The target is a ClpS core domain-containing adaptor protein from Ktedonobacterales, and the binder was a nanobody (VHH).

Target sequence, possibly one domain of the protein: MSNCLPPSLSTQLETAQREALPQTHVEPLRPHAVILHRDEYHYDRLDYVAEALMTVVGVLSLERARGIAEAAFTIGQAVVIVCPMETAEHYQECLSTYGLTVTVEAK

Starting nanobody: QVQLVESGGGSVQAGGSLRLSCAASGVTDSITIMGWFRQAPGKQREFVAAIHLSLDVIYYADSVKGRFTITRDNAKNTMYLQMDSLKPEDTAVYYCNAVYFESSNYRYDYWGQGTQVTVSS

Predicted starting complex, target first:
């Protein structure tokens, strides 16, 4: 049983509840890029990489996930998605459980 | 089998422009990604720009974004790299690359011979 799924849509929409918090010291929410990197273990298993991307980042189509994997393993890296920091960190953690090399970078 | 031939390299003063060409021949219908890499003496080959042909997505390295433009002429099977506002740091041998993914698990890389770009200050 795998529980490494993206946060539910309702959880992400419930980010609006943060606006009800006392906000006397507010930090702007910065978008973060989830970046897939080439590794030495998956260069001939891009179908596995694409499936992992699509499973963890549920908004990705198979065609998009496959293209991201192809780009990452040709260029050295490719952006998977840009999203809020907490979601990006969740995606990085989940994709790492698939053995993929993933980083998060503030935009 | 795909063969790639670069041209258009040369010497130019900083701030100048060059246009590189990469002519592809052979079985080109299945190429997935075409792009440019460069290698300066004593350094590792680094990514410059690429087009993912199936998705029509273009990628640039941060160091060239806004200065270099990659384009493709499908009728001639030729890819171009327009290099503007050249800096001495752009001095390198530039390589054309084409990648064919027969499936997600099978990859074929093709490389040109390289063309020298020299930018003097």
């Amino acid at each position: 049983m795998s529980n490494c799924l993206p946060p539910s849509l309702s959880t992400q929409l419930e980010t609006a509840q943060r606006e009800a918090l006392p906000q006397t010291h507010v930090e702007p929410l910065r978008p973060h890029a989830v970046i897939l990197h080439r590794d030495e273990y998956h260069y001939d298993r891009l179908d596995y990489v694409a499936e992992a991307l699509m499973t963890v980042v549920g908004v990705l189509s198979l065609e998009r996930a496959r293209g991201i994997a192809e780009a990452a393993f040709t260029i050295g890296q490719a952006v998977v998605i840009v999203c809020p920091m907490e979601t990006a960190e969740h995606y990085q953690e989940c994709l790492s459980t698939y053995g993929l090399t993933v980083t998060v970078e503030a935009k | 089998q795909v063969q790639l031939v670069e041209s258009g390299g040369g010497s130019v003063q900083a701030g100048g422009s060059l246009r590189l060409s990469c002519a592809a021949s052979g079985v080109t219908d299945s190429i997935t990604i075409m792009g440019w890499f460069r290698q300066a003496p004593g350094k590792q080959r680094e990514f410059v720009a690429a087009i993912h042909l199936s998705l029509d997505v273009i990628y640039y390295a941060d160091s060239v974004k806004g200065r270099f433009t990659i384009t493709r002429d499908n009728a001639k099977n030729t890819m171009y790299l327009q290099m503007d506002s050249l800096k001495p740091e752009d001095t390198a041998v530039y390589y054309c690359n084409a990648v064919y993914f027969e499936s997600s698990n099978y990859r074929y890389d093709y490389w040109g011979q390289g063309t020298q770009v020299t930018v003097s200050s």

The site centred on a helical stretch of the target from E63 to I75. It also took in A78 on a strand, and the loop Y43 to R45 leading into helical L46 and D47. Residues are numbered sequentially along each chain, not by an antibody scheme. All structures and outcomes here were computed, and no assay decided any of them.

At the start, the nanobody's F47, A50 and Y59 gathered around target I75, and its H52 hydrogen-bonded to target E70. Its CDR3 reached across to target L46 and D47.

After I33Y/L55Y, the predicted affinity for the target was far lower, and the substitutions were dropped. Binder I33 in CDR1 had rested against target E70 and T74, and L55 in CDR2 against target G67. The mutant could not be placed reliably on the target. The larger rings may have crowded the helix, but neither can be blamed individually.

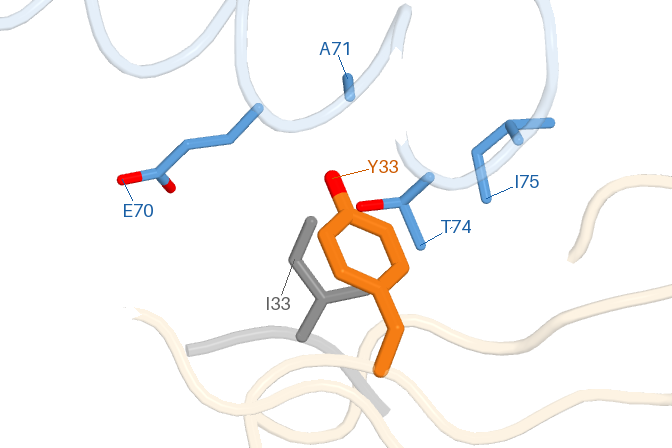
I33Y near target E70, A71, T74 and I75, with the old side chain gray, the new one orange and target residues blue. The close-ups each come from a single predicted structure, whose polar contacts are dashed; a bond that most other predictions lack is treated as absent in the text.

N105H, compared with the running best, was predicted to enhance affinity, and it was kept. In CDR3, the asparagine had hydrogen-bonded to target D47, whereas the histidine bonded to the backbone of target D44. The ring may have suited that loop, although a change of partner does not by itself explain a gain.

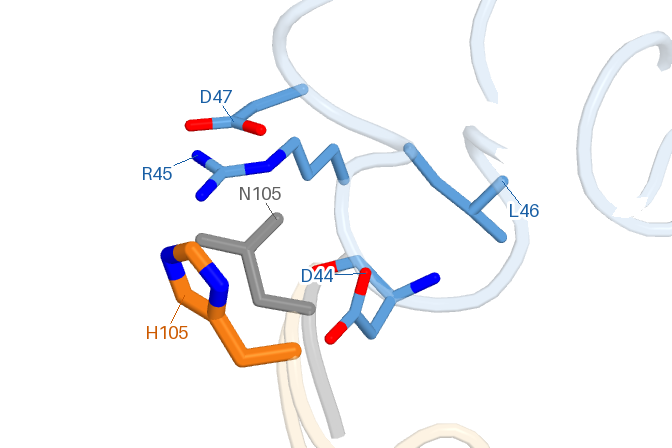
N105H beside target D44, R45, L46 and D47.

The modelled interaction between the target and the T32N/E102R mutant benefited, so both substitutions were carried forward. In CDR1, T32 had only grazed target E70, but N32 settled against it, and neighbouring I33 gained contact with target A71. CDR3 position 102 made no lasting contact before or after, though a positive charge might suit this acidic site from a distance. The credit belongs to the pair.

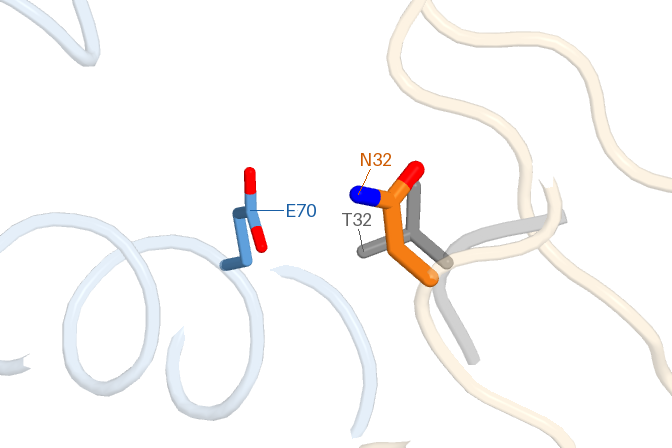
T32N next to target E70.

After Y59G/V99T, predicted affinity fell sharply, and the running best stayed unchanged. Binder Y59 in CDR2 had covered target A71, I75 and A78, while V99 in CDR3 only brushed target T74. No trustworthy binding arrangement emerged. Losing the ring seemed the likelier cause, though this mutant could not separate the two changes.

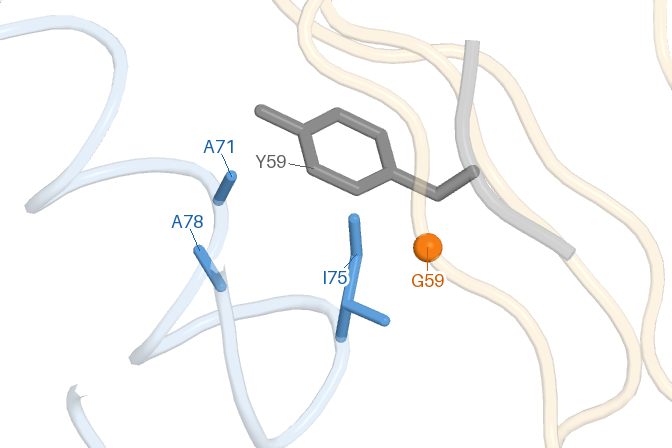
Y59G opposite target A71, I75 and A78.

L55F/Y59K was predicted to reduce affinity greatly relative to the running best, and it was discarded. Binder L55 had by now been lying against target E63, R64 and G67, and Y59 on its nonpolar patch. Again the model found no dependable placement, so neither the phenylalanine's bulk nor the lysine's charge could be judged alone.

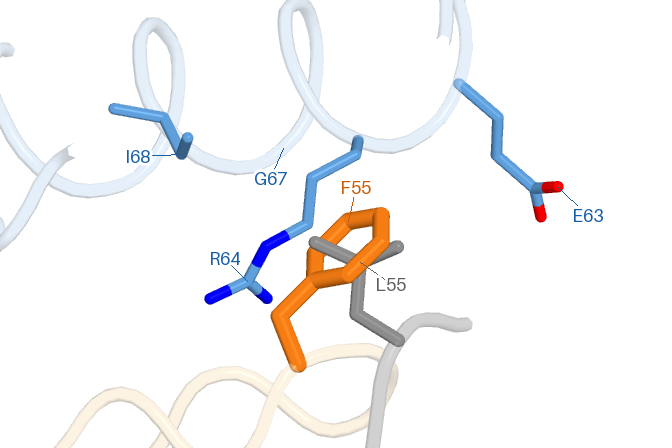
L55F among target E63, R64, G67 and I68.

The modelled interaction with the Y59S mutant suffered badly, and it too was set aside. This single change left the binding arrangement uncertain. Serine retains a hydroxyl but cannot span target A71, I75 and A78, which suggests that the tyrosine's broad ring was what mattered.

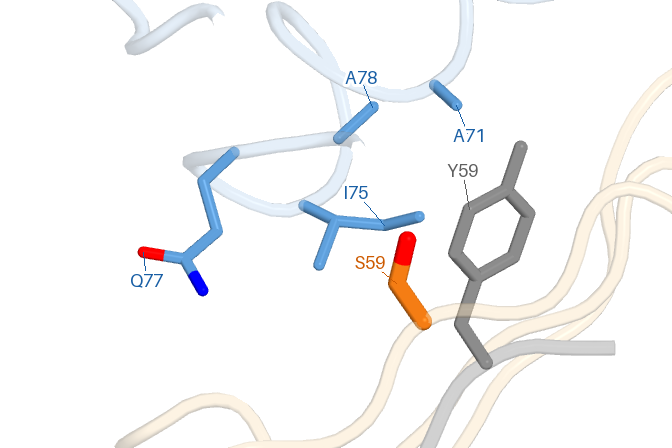
Y59S facing target A71, I75, Q77 and A78.

After Y59G alone, the computed affinity was far lower, so tyrosine stayed. The glycine kept only a faint touch on target I75. Binder V57 picked up target A71, but I33 lost it, and L55 left target E63. Removing the ring apparently unsettled its neighbours, and it was enough to cause a large loss without V99T.

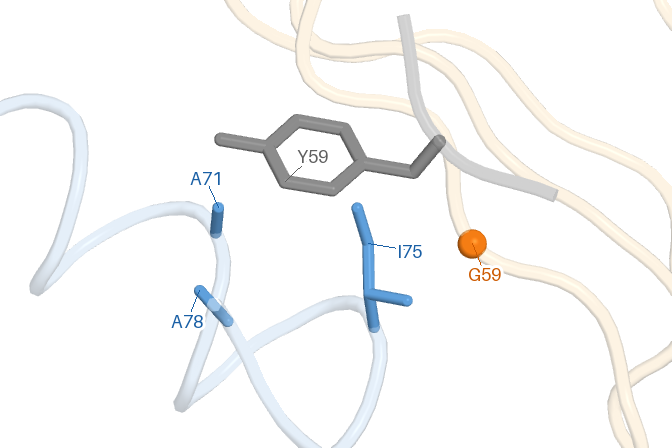
Y59G with target A71, I75 and A78.

S54K/I58L, set against the running best, was predicted to enhance affinity, and both CDR2 substitutions were retained. Binder position 54 just skimmed target E63 as either serine or lysine, and position 58 had no regular contact in either form. The contacts therefore did not explain the gain. Attraction between the lysine and E63, or a subtle change in loop shape, may have helped.

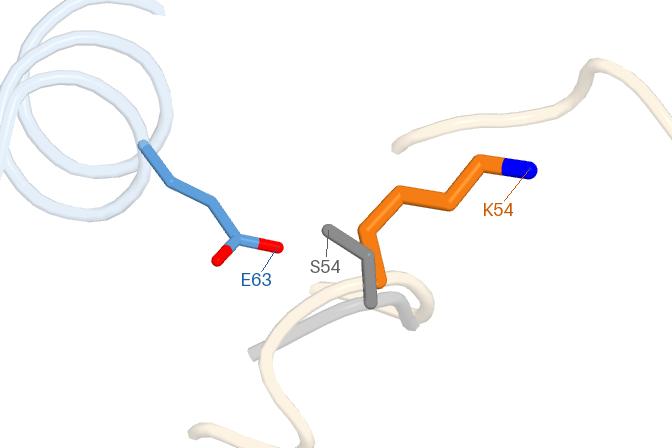
S54K close to target E63.

The predicted interaction between the target and the V57Y mutant suffered, and valine remained. In CDR2, V57 had hardly reached target R64, whereas the tyrosine lay against it and formed a hydrogen bond. The added contact did not account for the loss. Restraining a flexible arginine may have cost more than the bond returned.

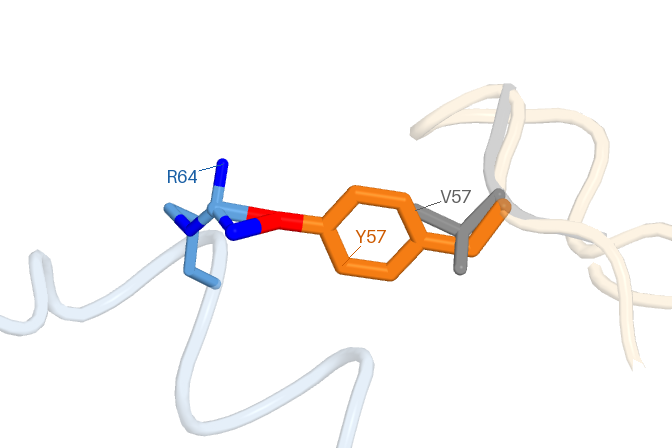
V57Y alongside target R64.

After L55I, the predicted affinity was higher, and this mutant became the running best. Isoleucine kept the leucine's contacts with target E63 and G67 but gave up R64. Binder Y59 also regained a contact with target A78 seen in earlier models. Glycine leaves a shallow hollow on a helix, and isoleucine, which branches closer to the backbone, may have fitted over G67 more snugly.

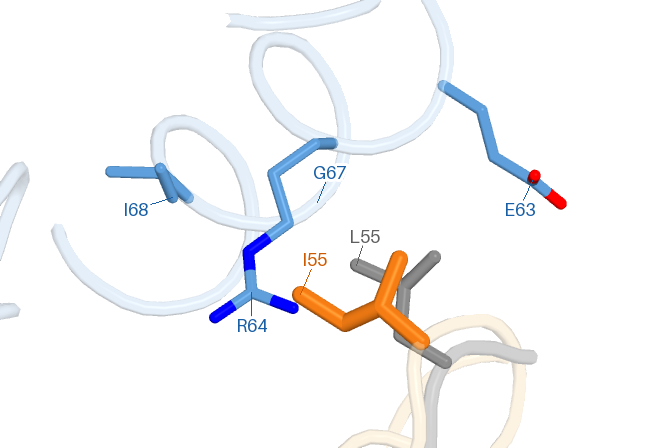
L55I near target E63, R64, G67 and I68.

R107D was predicted to reduce affinity steeply compared with the running best, so arginine stayed. In CDR3, R107 had hydrogen-bonded to the backbone of target F73 and leaned on T74, while the aspartate held nothing consistently. Binder F101 and Y106 gained contact with target F73, but S104 lost its backbone hydrogen bond to target L46. Carbonyls near the end of a helix welcome a positive hydrogen-bond donor, a role that a short acid presumably could not fill.

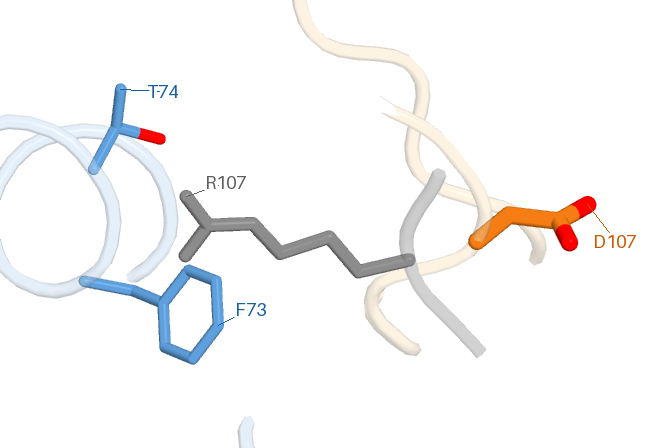
R107D by target F73 and T74.

The computed interaction with the Y59K mutant suffered heavily, and the substitution was rejected. Lysine touched target I75 and Q77 but no longer covered A71 or A78. Binder D56 gained a salt bridge with target R64, and I55 and V99 met target I68 and T74, respectively. However, S104 and H105 lost their hydrogen bonds to the target backbone at L46 and D44. A thin, charged chain seemed a poor stand-in for the ring, with effects reaching CDR3.

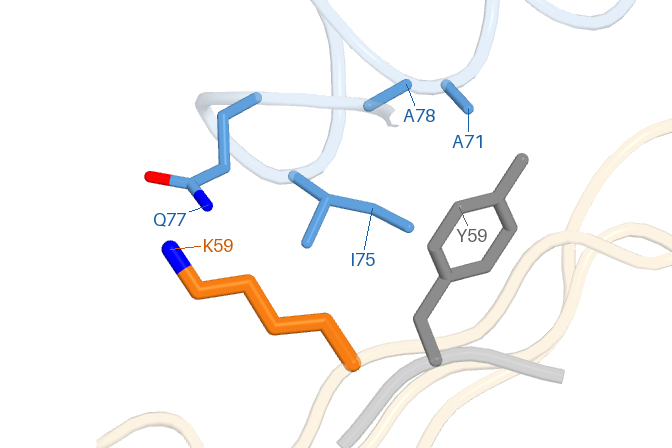
Y59K opposite target A71, I75, Q77 and A78.

After R102S, the predicted affinity was lower, and arginine was retained. Neither residue held a steady contact with the target, yet CDR3 rearranged. Binder S104 let go of target L46 and D47, H105 bonded to D47, and R107 came near the like charge of target R38. R102 may thus have acted indirectly, through loop shape or overall charge.

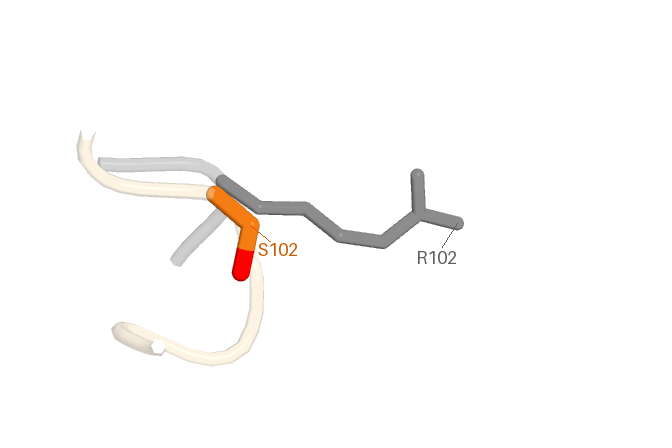
R102S, with no target residue close enough to be drawn.

A50I, compared with the running best, was predicted to reduce affinity and was not kept. Both residues at this CDR2 position touched target I75. With isoleucine, binder I33 lost target A71, and S104 exchanged its backbone-to-backbone bond with target L46 for side-chain bonds to the backbone of L46 and D47. The extra bulk probably nudged the nanobody out of its seat.

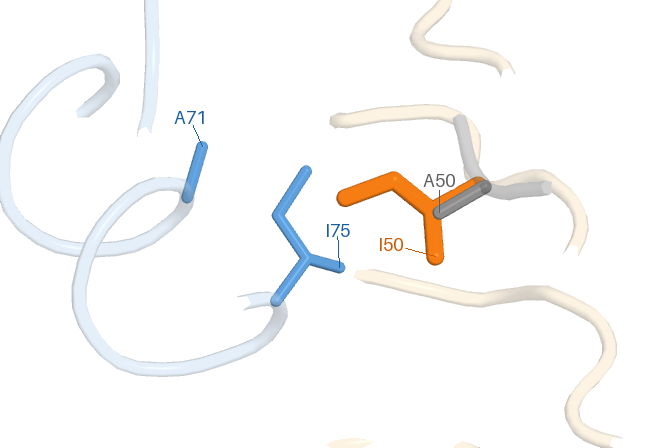
A50I beside target A71 and I75.

The modelled interaction between the target and the S104P mutant was essentially unaffected, and serine stayed. Proline preserved the contacts with target L46 and D47, including the backbone hydrogen bond to L46. Since proline has no amide hydrogen, the binder presumably supplied the carbonyl for that bond, and the serine hydroxyl appeared dispensable.

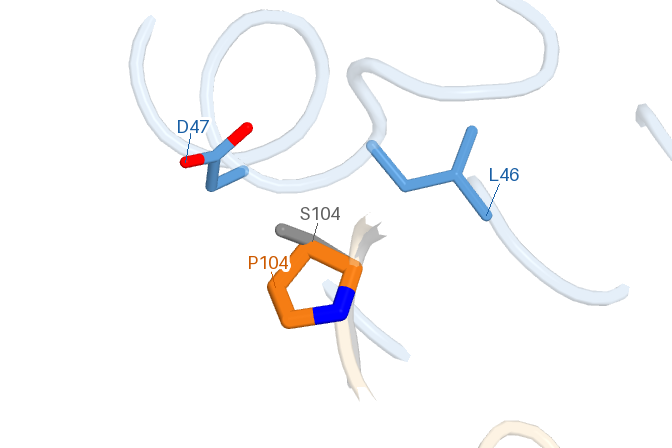
S104P next to target L46 and D47.

After H105N, the predicted affinity was about the same, and histidine remained. Asparagine rested against target D44 without the histidine's hydrogen bond to its backbone. This reversed an earlier favourable substitution at little cost, so histidine's advantage was perhaps dependent on the surrounding sequence.

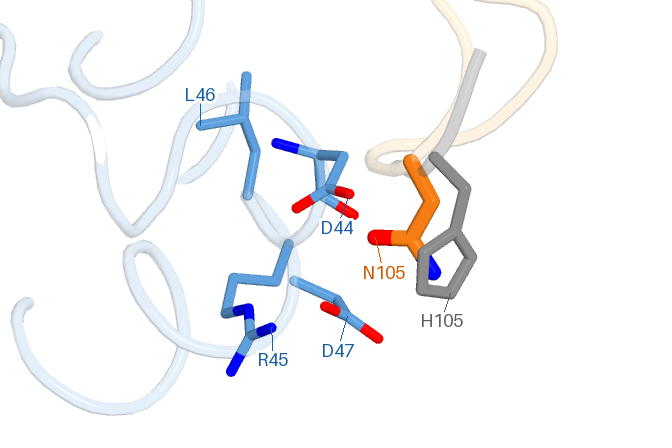
H105N near target D44, R45, L46 and D47.

I55A was predicted to reduce affinity greatly against the running best, and isoleucine stayed. Alanine lost the hold on target E63 and G67 and made no stable contact elsewhere. A methyl group was probably too short to reach the helix, leaving the hollow at G67 unfilled.

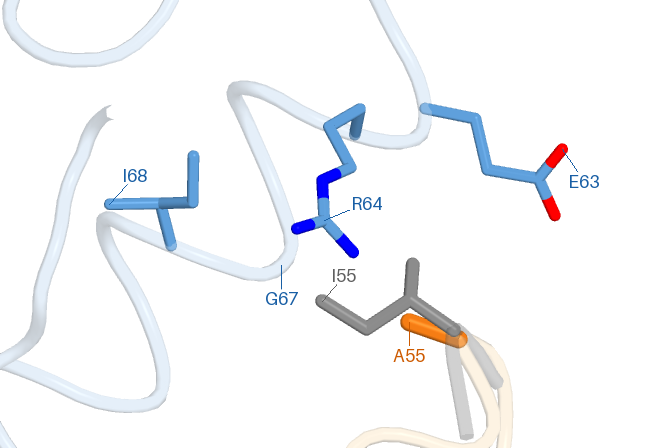
I55A facing target E63, R64, G67 and I68.

The best design overall carried T32N/S54K/L55I/I58L/E102R/N105H. Its interface was modelled with confidence, and its predicted binding was far better than that of the starting nanobody.

Final nanobody: QVQLVESGGGSVQAGGSLRLSCAASGVTDSINIMGWFRQAPGKQREFVAAIHLKIDVLYYADSVKGRFTITRDNAKNTMYLQMDSLKPEDTAVYYCNAVYFRSSHYRYDYWGQGTQVTVSS

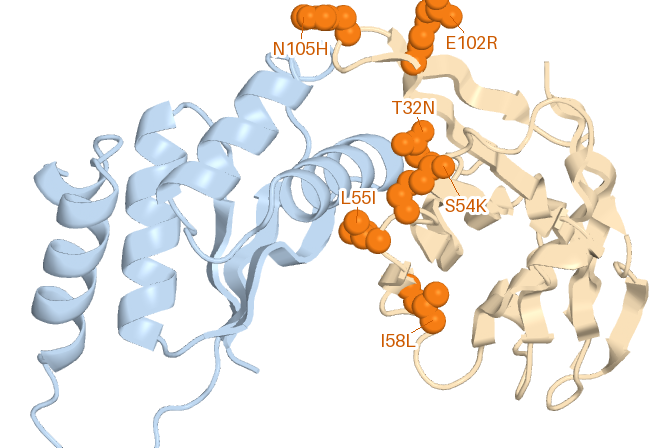
The whole final complex, with the target pale blue, the binder pale orange and side chains that differ from the start as orange spheres.

The predictions favor a binder that covers the target's helix with well-sized nonpolar side chains. The clearest preferences were tyrosine at binder position 59 over target A71, I75 and A78, isoleucine at 55 over target G67, and small alanine at 50 beside target I75. In the final model, binder N32 and H52 also hydrogen-bonded to target E70, with I33, F47 and F101 adding packing, though none of these was tested alone.

In CDR3, the predictions favor arginine at 107 to meet the target's F73 backbone, arginine at 102, and a loop shape that keeps position 104 bonded to the backbone of target L46. Serine or proline served at 104, and histidine or asparagine at 105 in the final background. They disfavor small or charged residues at 59, alanine at 55, an acid at 107, serine at 102, and added bulk at 50 or 57, even when that bulk brings a new hydrogen bond.